The target is the TY-Chap N-terminal domain-containing protein from Micrococcales; the sequence used may be one domain of it. The site is a face of β-strands and the loops around it, and the binder is a nanobody (VHH).

Target sequence: MTDPWGATRVELERRLRSLLTGQALVLSEPDSEASASPRGFFARRGRRPVPVRYVQFLRLEDALVVECVSDAYWPSMATEQKAELVAAGWHEPNTLREYPTENLVRSFDLEAAPDAAVAAVRALITLGCDPGSRWTWAEIVD

Starting nanobody: QVQLQESGGGLVQPGGSLRLSCAASGTNLGLHHTGWYRQAPGKERELVASINFFGGTKYAESVEGRFTISRDNVKNTLYLQMNSLKPEDTAMYYCRDSLSSSWGQGTQVTVSS

A model of the two together, with the target as the first chain:
Amino acid sequence: MTDPWGATRVELERRLRSLLTGQALVLSEPDSEASASPRGFFARRGRRPVPVRYVQFLRLEDALVVECVSDAYWPSMATEQKAELVAAGWHEPNTLREYPTENLVRSFDLEAAPDAAVAAVRALITLGCDPGSRWTWAEIVD
Amino acid sequence: QVQLQESGGGLVQPGGSLRLSCAASGTNLGLHHTGWYRQAPGKERELVASINFFGGTKYAESVEGRFTISRDNVKNTLYLQMNSLKPEDTAMYYCRDSLSSSWGQGTQVTVSS
């Protein structure tokens, strides 16, 4: 049987190994309401686009930092989801020393790209994400 | 070498407004978590407002509805519009992103009659 997240995990590992210091990788799902037009029916009711679920990686000089979106930016996050992430080793916002973020965060040695990819995939599963979504891959280089 | 330079602070009366600026070089500002923080004498530094890669924002409860964070990609500059200022907003204000290795000198905001 094929692991439904296997292709995503392998692609994460490949991209993480190619990051240079200061570069970032963002893996995000499409916001199903992002296509709602400001001129459309829902825009007249004061609706705002629903924030997306995502993981983000930043290559520092000696570490690979992984972020998982939190209830700061995805207010639909359930209390149980946040608790599960914390139990799995994610630090709550601003508790990983001097790394400023409003997301949940973990840090890995540079050699541990596979572990970072596994942690990110497990976080997406905890958030209820679908491996078949049209995931967006953004590399930020300068 | 990421460099962030805060400006726009000053002395204002209660109810007044200020707009802080954070000019960036060595990075594209706002491609990471970027935010404004403040520290009053004898207090811990606290988040005021942050903005993520997608433009989503988070505000401290004490400033929500009064302050607005924004960024200008053309000028590579982060802004904090502060309205309805109160004496308790008096602090040194700092901008920070994830690539910065340290805090800058900040810009002082003083709200006093």

Residues are numbered sequentially along each chain, not by an antibody scheme. All structures and effects come from computation, and none is measured experimentally.

At the start, the nanobody's Leu31 (CDR1), Phe53 and Phe54 (CDR2) and Leu99 (CDR3) cover largely hydrophobic strand residues. Its His33, Ser50 and Asn52 form a polar cluster around target Tyr73. Each mutant is built on and compared with the parent, the best design so far.

## Mutant 1: F54Y

F54Y is predicted to weaken binding greatly. In the parent, Phe54 rests against target Val26, Ser28, Val52 and Tyr54, whereas the mutant cannot be placed reliably. The added hydroxyl may be hard to fit into this mostly nonpolar patch. The parent is retained.

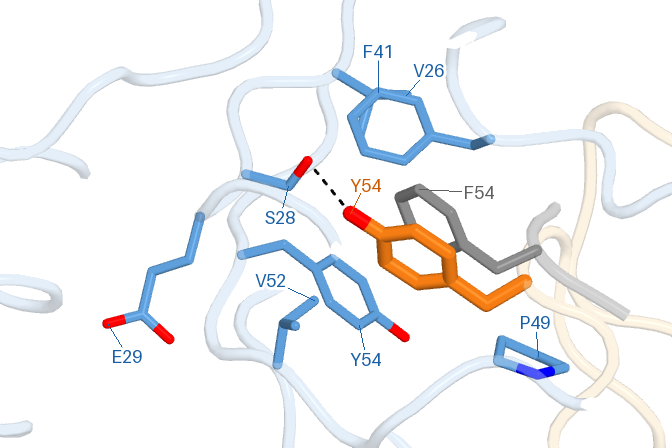
F54Y near target Val26, Ser28, Val52 and Tyr54, with the old side chain in gray, the new one in orange and target residues in blue. Only one of the repeated predictions is pictured each time, with dashes for its possible hydrogen bonds; only those that persist from model to model count as bonds in the text.

## Mutant 2: L31I/G56I/T57V

Predicted affinity increases with L31I/G56I/T57V. In CDR2, Gly56 only grazes target Tyr73, but Ile56 lies against that ring and target Pro49, Val50 and Pro51. Ile31 keeps the contact with target Ile140, position 57 stays peripheral, and the binder's His33 gains contact with target Glu102. Covering the hydrophobic loop plausibly explains the gain, although no change is tested alone. This mutant becomes the parent.

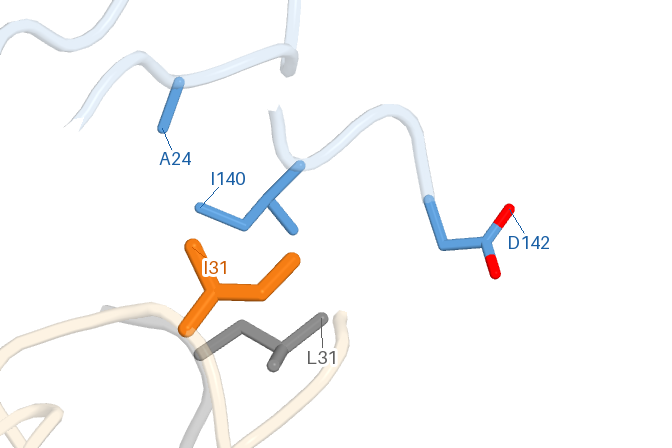
L31I beside target Ala24, Ile140 and Asp142.

## Mutant 3: F54Y

On the new parent, F54Y comes out behind in the prediction. The tyrosine forms a hydrogen bond to target Ser28 and still meets target Val52 and Tyr54, but loses Val26. The bond apparently does not offset the cost of fitting a longer side chain, and the change is dropped.

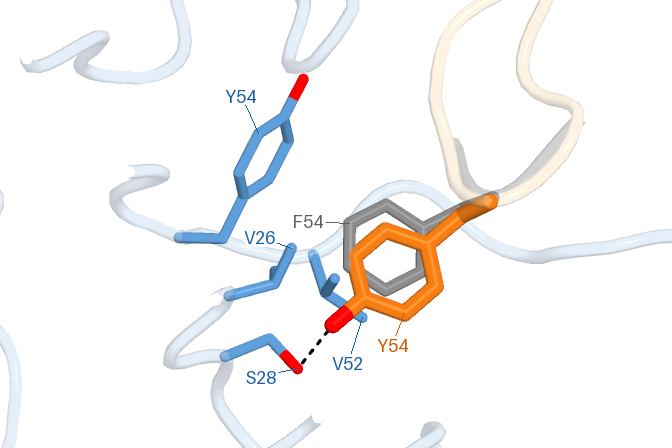
F54Y among target Val26, Ser28, Val52 and Tyr54.

## Mutant 4: I31N/N52V/K58R

I31N/N52V/K58R is computed to be strongly unfavorable and is discarded. No dependable complex emerges, so only the old contacts offer clues. Valine cannot reproduce the side-chain hydrogen bonding of Asn52, which engages target Tyr54, and Asn31 puts a polar group by target Ile140. Either could be costly, as could a bulkier Arg58 beside target Ala72.

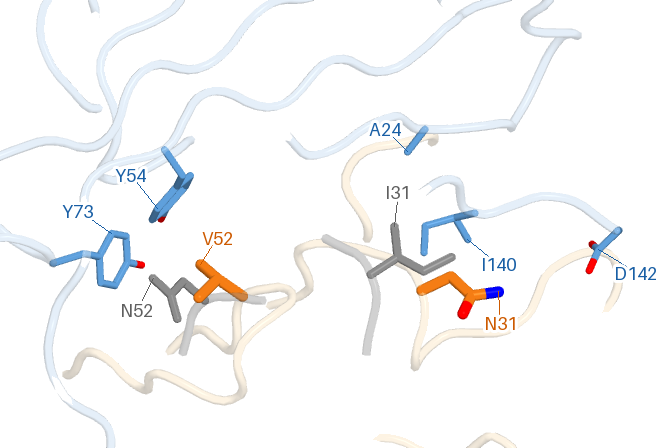
I31N and N52V with target Tyr54, Tyr73 and Ile140.

## Mutant 5: N28K/H32T/K58M

N28K/H32T/K58M leaves predicted affinity about the same. In CDR1, position 28 loses its contact with target Asp142, and position 32 trades target Leu58 for Gln56. In CDR2, Met58 keeps target Ala72 and adds Glu102, while Phe53 reaches target Ala138. These gains and losses may cancel, and the parent stands.

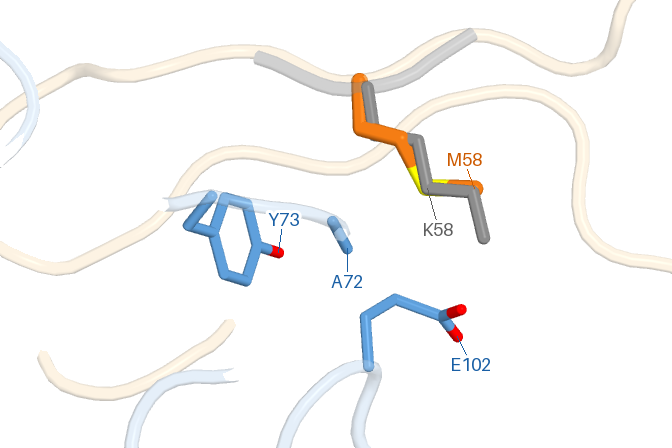
K58M next to target Ala72, Tyr73 and Glu102.

## Mutant 6: N52M/K58V/S98I

For N52M/K58V/S98I, predicted affinity is far lower, and the binding mode is uncertain. Hydrophobic side chains replace Asn52, which hydrogen-bonds to target Tyr54, Lys58, which touches target Ala72, and CDR3's Ser98, which adjoins target Tyr99. Loss of the bond or crowding at position 98 could be responsible. None of the changes is kept.

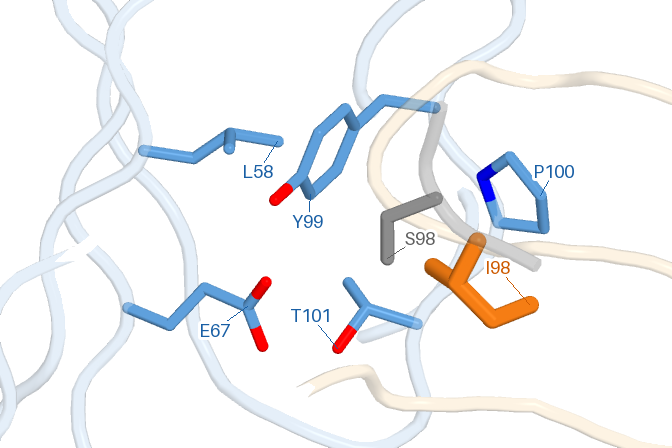
S98I, overlaid on the parent's pose, near target Tyr99, Pro100 and Thr101.

## Mutant 7: F54H

F54H is predicted to strengthen binding and is carried forward. His54 gives up target Val26, keeps target Val52 and Tyr54, and gains a hydrogen bond to target Ser28. Tyrosine makes the same contacts in mutant 3, so contacts alone do not explain the difference. The smaller imidazole ring may form the bond with less strain.

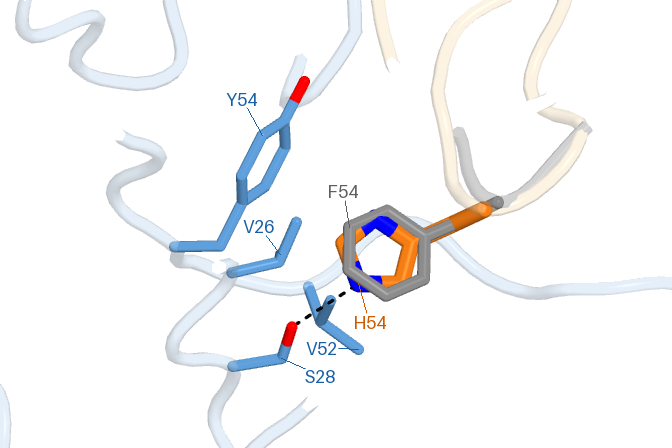
F54H among target Val26, Ser28, Val52 and Tyr54.

## Mutant 8: I31K/H33I/L99Y

I31K/H33I/L99Y comes out far behind in the prediction and yields no trustworthy pose. Isoleucine cannot make the hydrogen bonds that link His33 to target Tyr73 and the backbone of target Glu102. Lys31 brings a charge toward target Ile140, and L99Y adds bulk by target Leu58. The contributions cannot be separated here, and the parent remains.

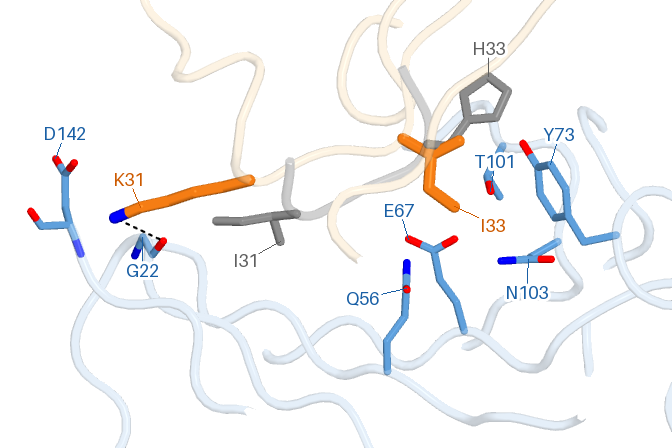
H33I and I31K with target Glu67, Tyr73, Asn103 and Asp142.

## Mutant 9: R96N

R96N is computed to be roughly neutral and is not adopted. This CDR3 position touches target Pro100 with either side chain, and the binder's Trp103 now reaches that proline too. The arginine's charge therefore seems dispensable.

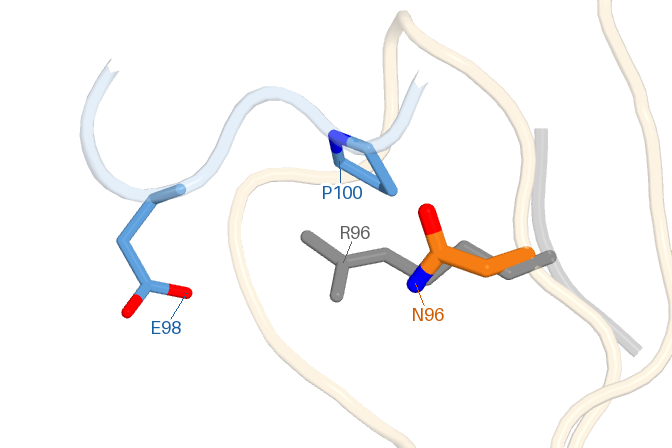
R96N beside target Glu98 and Pro100.

## Mutant 10: H33Y/S98L

Predicted affinity decreases sharply with H33Y/S98L, and no clear docking arrangement is found. In the parent, His33 hydrogen-bonds to target Tyr73 and the Glu102 backbone, and Ser98 to the backbone of target Pro100. Larger side chains probably disrupt this close polar fit, though either change could dominate. Both are set aside.

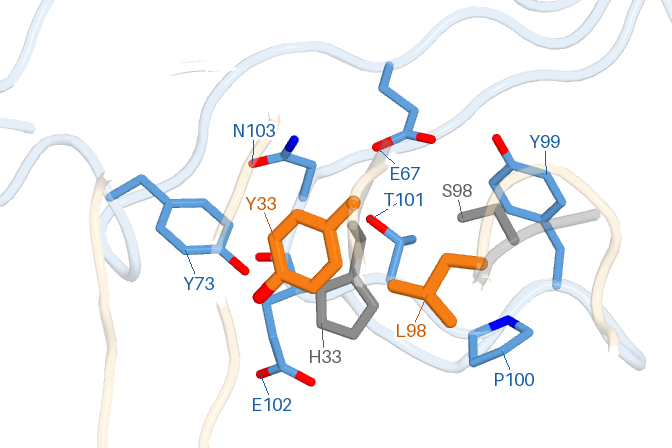
H33Y and S98L, overlaid on the parent's pose, with target Tyr73, Tyr99, Pro100 and Glu102.

## Mutant 11: H32T/L99Y

H32T/L99Y comes out ahead in the prediction and becomes the parent. Leu99 meets only target Leu58, while the new tyrosine also covers target Gly22 and Leu60. Thr32 makes no lasting contact, giving up His32's hydrogen bond to target Gln56 and its contact with Leu58. The broader ring is the likelier source of the gain, but it is not tested alone. Its presence here suggests that mutant 8 suffers mainly from I31K or H33I.

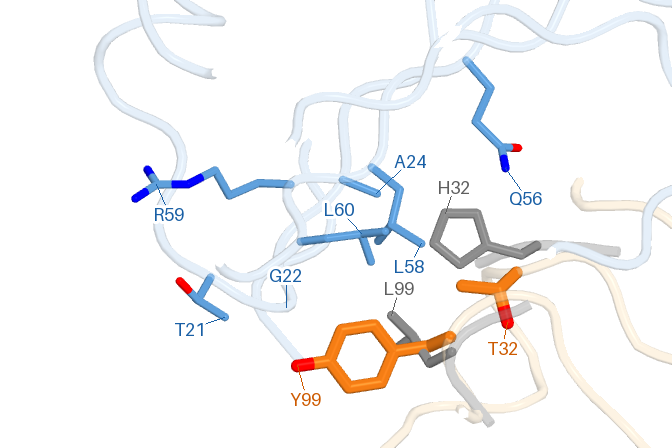
L99Y and H32T with target Gly22, Gln56, Leu58 and Leu60.

## Mutant 12: H33Y/H54R

H33Y/H54R is predicted to weaken binding markedly. Tyr33 lies against target Tyr73, Thr101 and Glu102 but lacks His33's hydrogen bonds to target Glu67, Tyr73 and Asn103. Arg54 leaves target Ser28 and Tyr54 for a salt bridge with target Asp31 and a hydrogen bond to the Val50 backbone, close to the like charge of target Arg47. The binder's Phe53 moves from target Ala138 and Ile140 to Tyr54, and its Ile56 loses target Val50. The new interactions apparently cannot repay these losses, so the parent is kept.

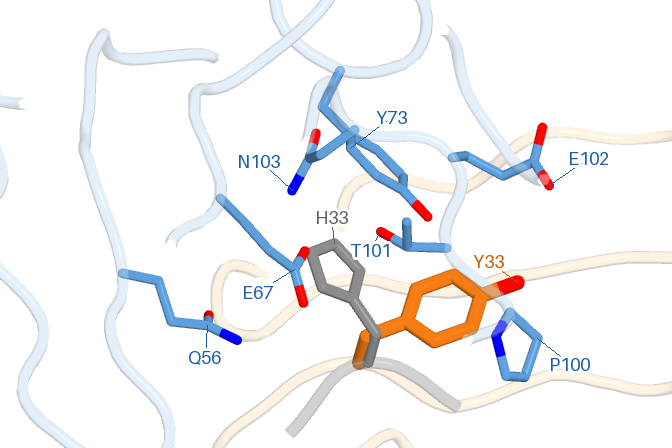
H33Y near target Glu67, Tyr73, Thr101, Glu102 and Asn103.

## Mutant 13: S50G/I51T/G55Y

With S50G/I51T/G55Y, predicted affinity is much lower, and the changes are dropped. The nanobody's placement is unresolved. Gly50 removes the hydroxyl that bonds to target Tyr73. Ile51 and Gly55 only brush the target, so replacing them may instead disturb the shape of CDR2.

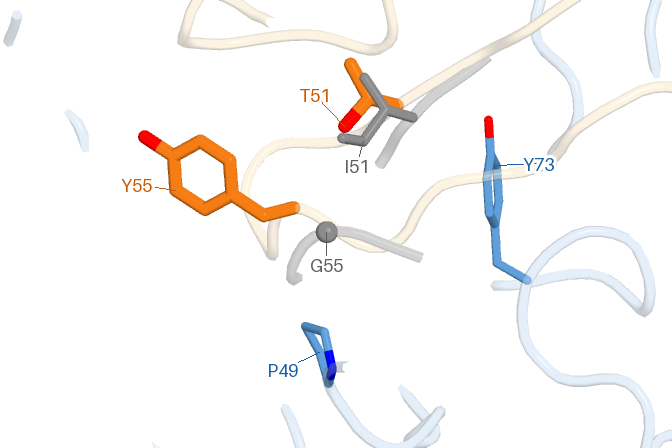
G55Y and I51T with target Pro49 and Tyr73.

## Mutant 14: H54V

H54V is computed to be highly unfavorable, with no convincing complex. Valine cannot form His54's hydrogen bond to target Ser28, and it probably lacks the reach and flat face to cover target Val52 and Tyr54. Histidine stays.

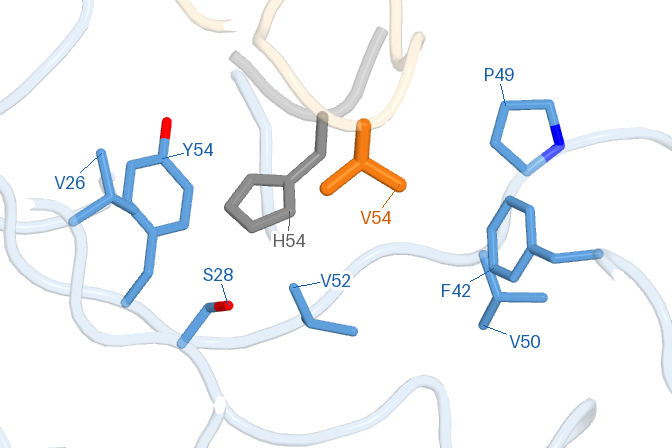
H54V among target Val26, Ser28, Val52 and Tyr54.

## Mutant 15: I56R/S101R

I56R/S101R falls far behind in the prediction and is not retained. Its bound geometry is uncertain. Arg56 introduces a charge where isoleucine covers target Pro49, Val50, Pro51 and Tyr73, a likely mismatch. Ser101 in CDR3 hardly reaches target Glu98, but an effect of S101R cannot be excluded.

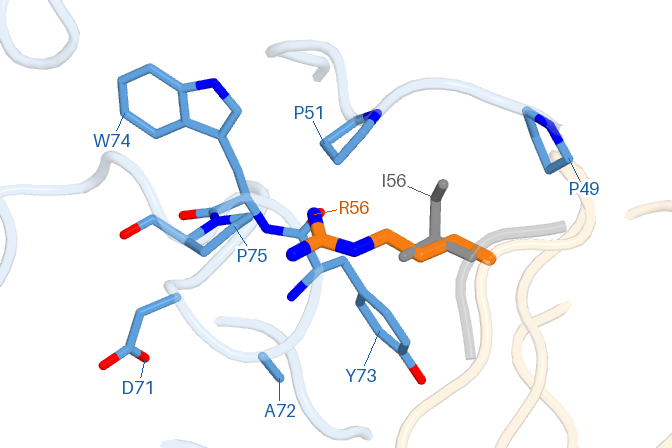
I56R, overlaid on the parent's pose, near target Pro49, Pro51 and Tyr73.

## Final design and interface requirements

Mutant 11 is the best design overall. It carries L31I/H32T/F54H/G56I/T57V/L99Y, its interface is modelled with confidence, and its predicted affinity is far higher than that of the starting nanobody.

Final sequence: QVQLQESGGGLVQPGGSLRLSCAASGTNLGITHTGWYRQAPGKERELVASINFHGIVKYAESVEGRFTISRDNVKNTLYLQMNSLKPEDTAMYYCRDSYSSSWGQGTQVTVSS

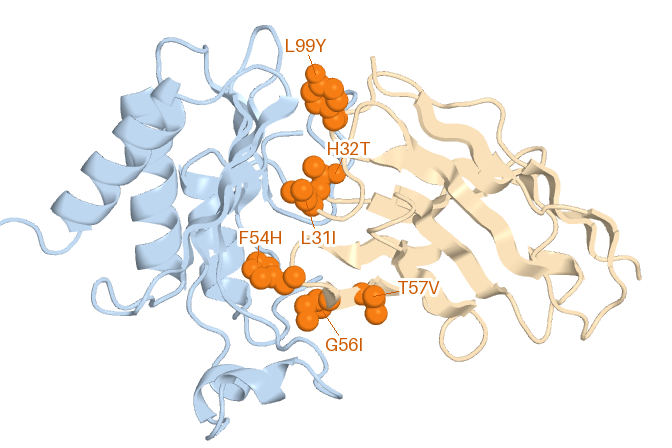
The final complex, with the target in pale blue, the nanobody in pale orange and side chains that differ from the start as orange spheres.

The predictions favor a polar center flanked by hydrophobic contacts. At the center, the binder's His33 hydrogen-bonds to target Glu67, Tyr73 and Asn103. Small polar side chains support it, with Ser50 bonding to target Tyr73, Asn52 to target Tyr54 and Ser98 to the backbone of target Pro100.

On the flanks, the favored design places aliphatic Ile31 on target Ile140 and Ile56 on the target's Pro49–Pro51 loop. Aromatic Phe53 covers target Val26, Ala138 and Ile140, and the binder's Tyr99 covers target Gly22, Leu58 and Leu60. Single changes define binder position 54 best: a compact ring able to bond to target Ser28 is preferred, with histidine ahead of phenylalanine, tyrosine and valine. Binder positions 28, 32, 58 and 96 appear more tolerant.

The predictions argue against replacing His33, putting hydrophobic side chains in the polar center, or placing polar or charged ones at binder positions 31 and 56, although these cautions all rest on mutants with several changes at once.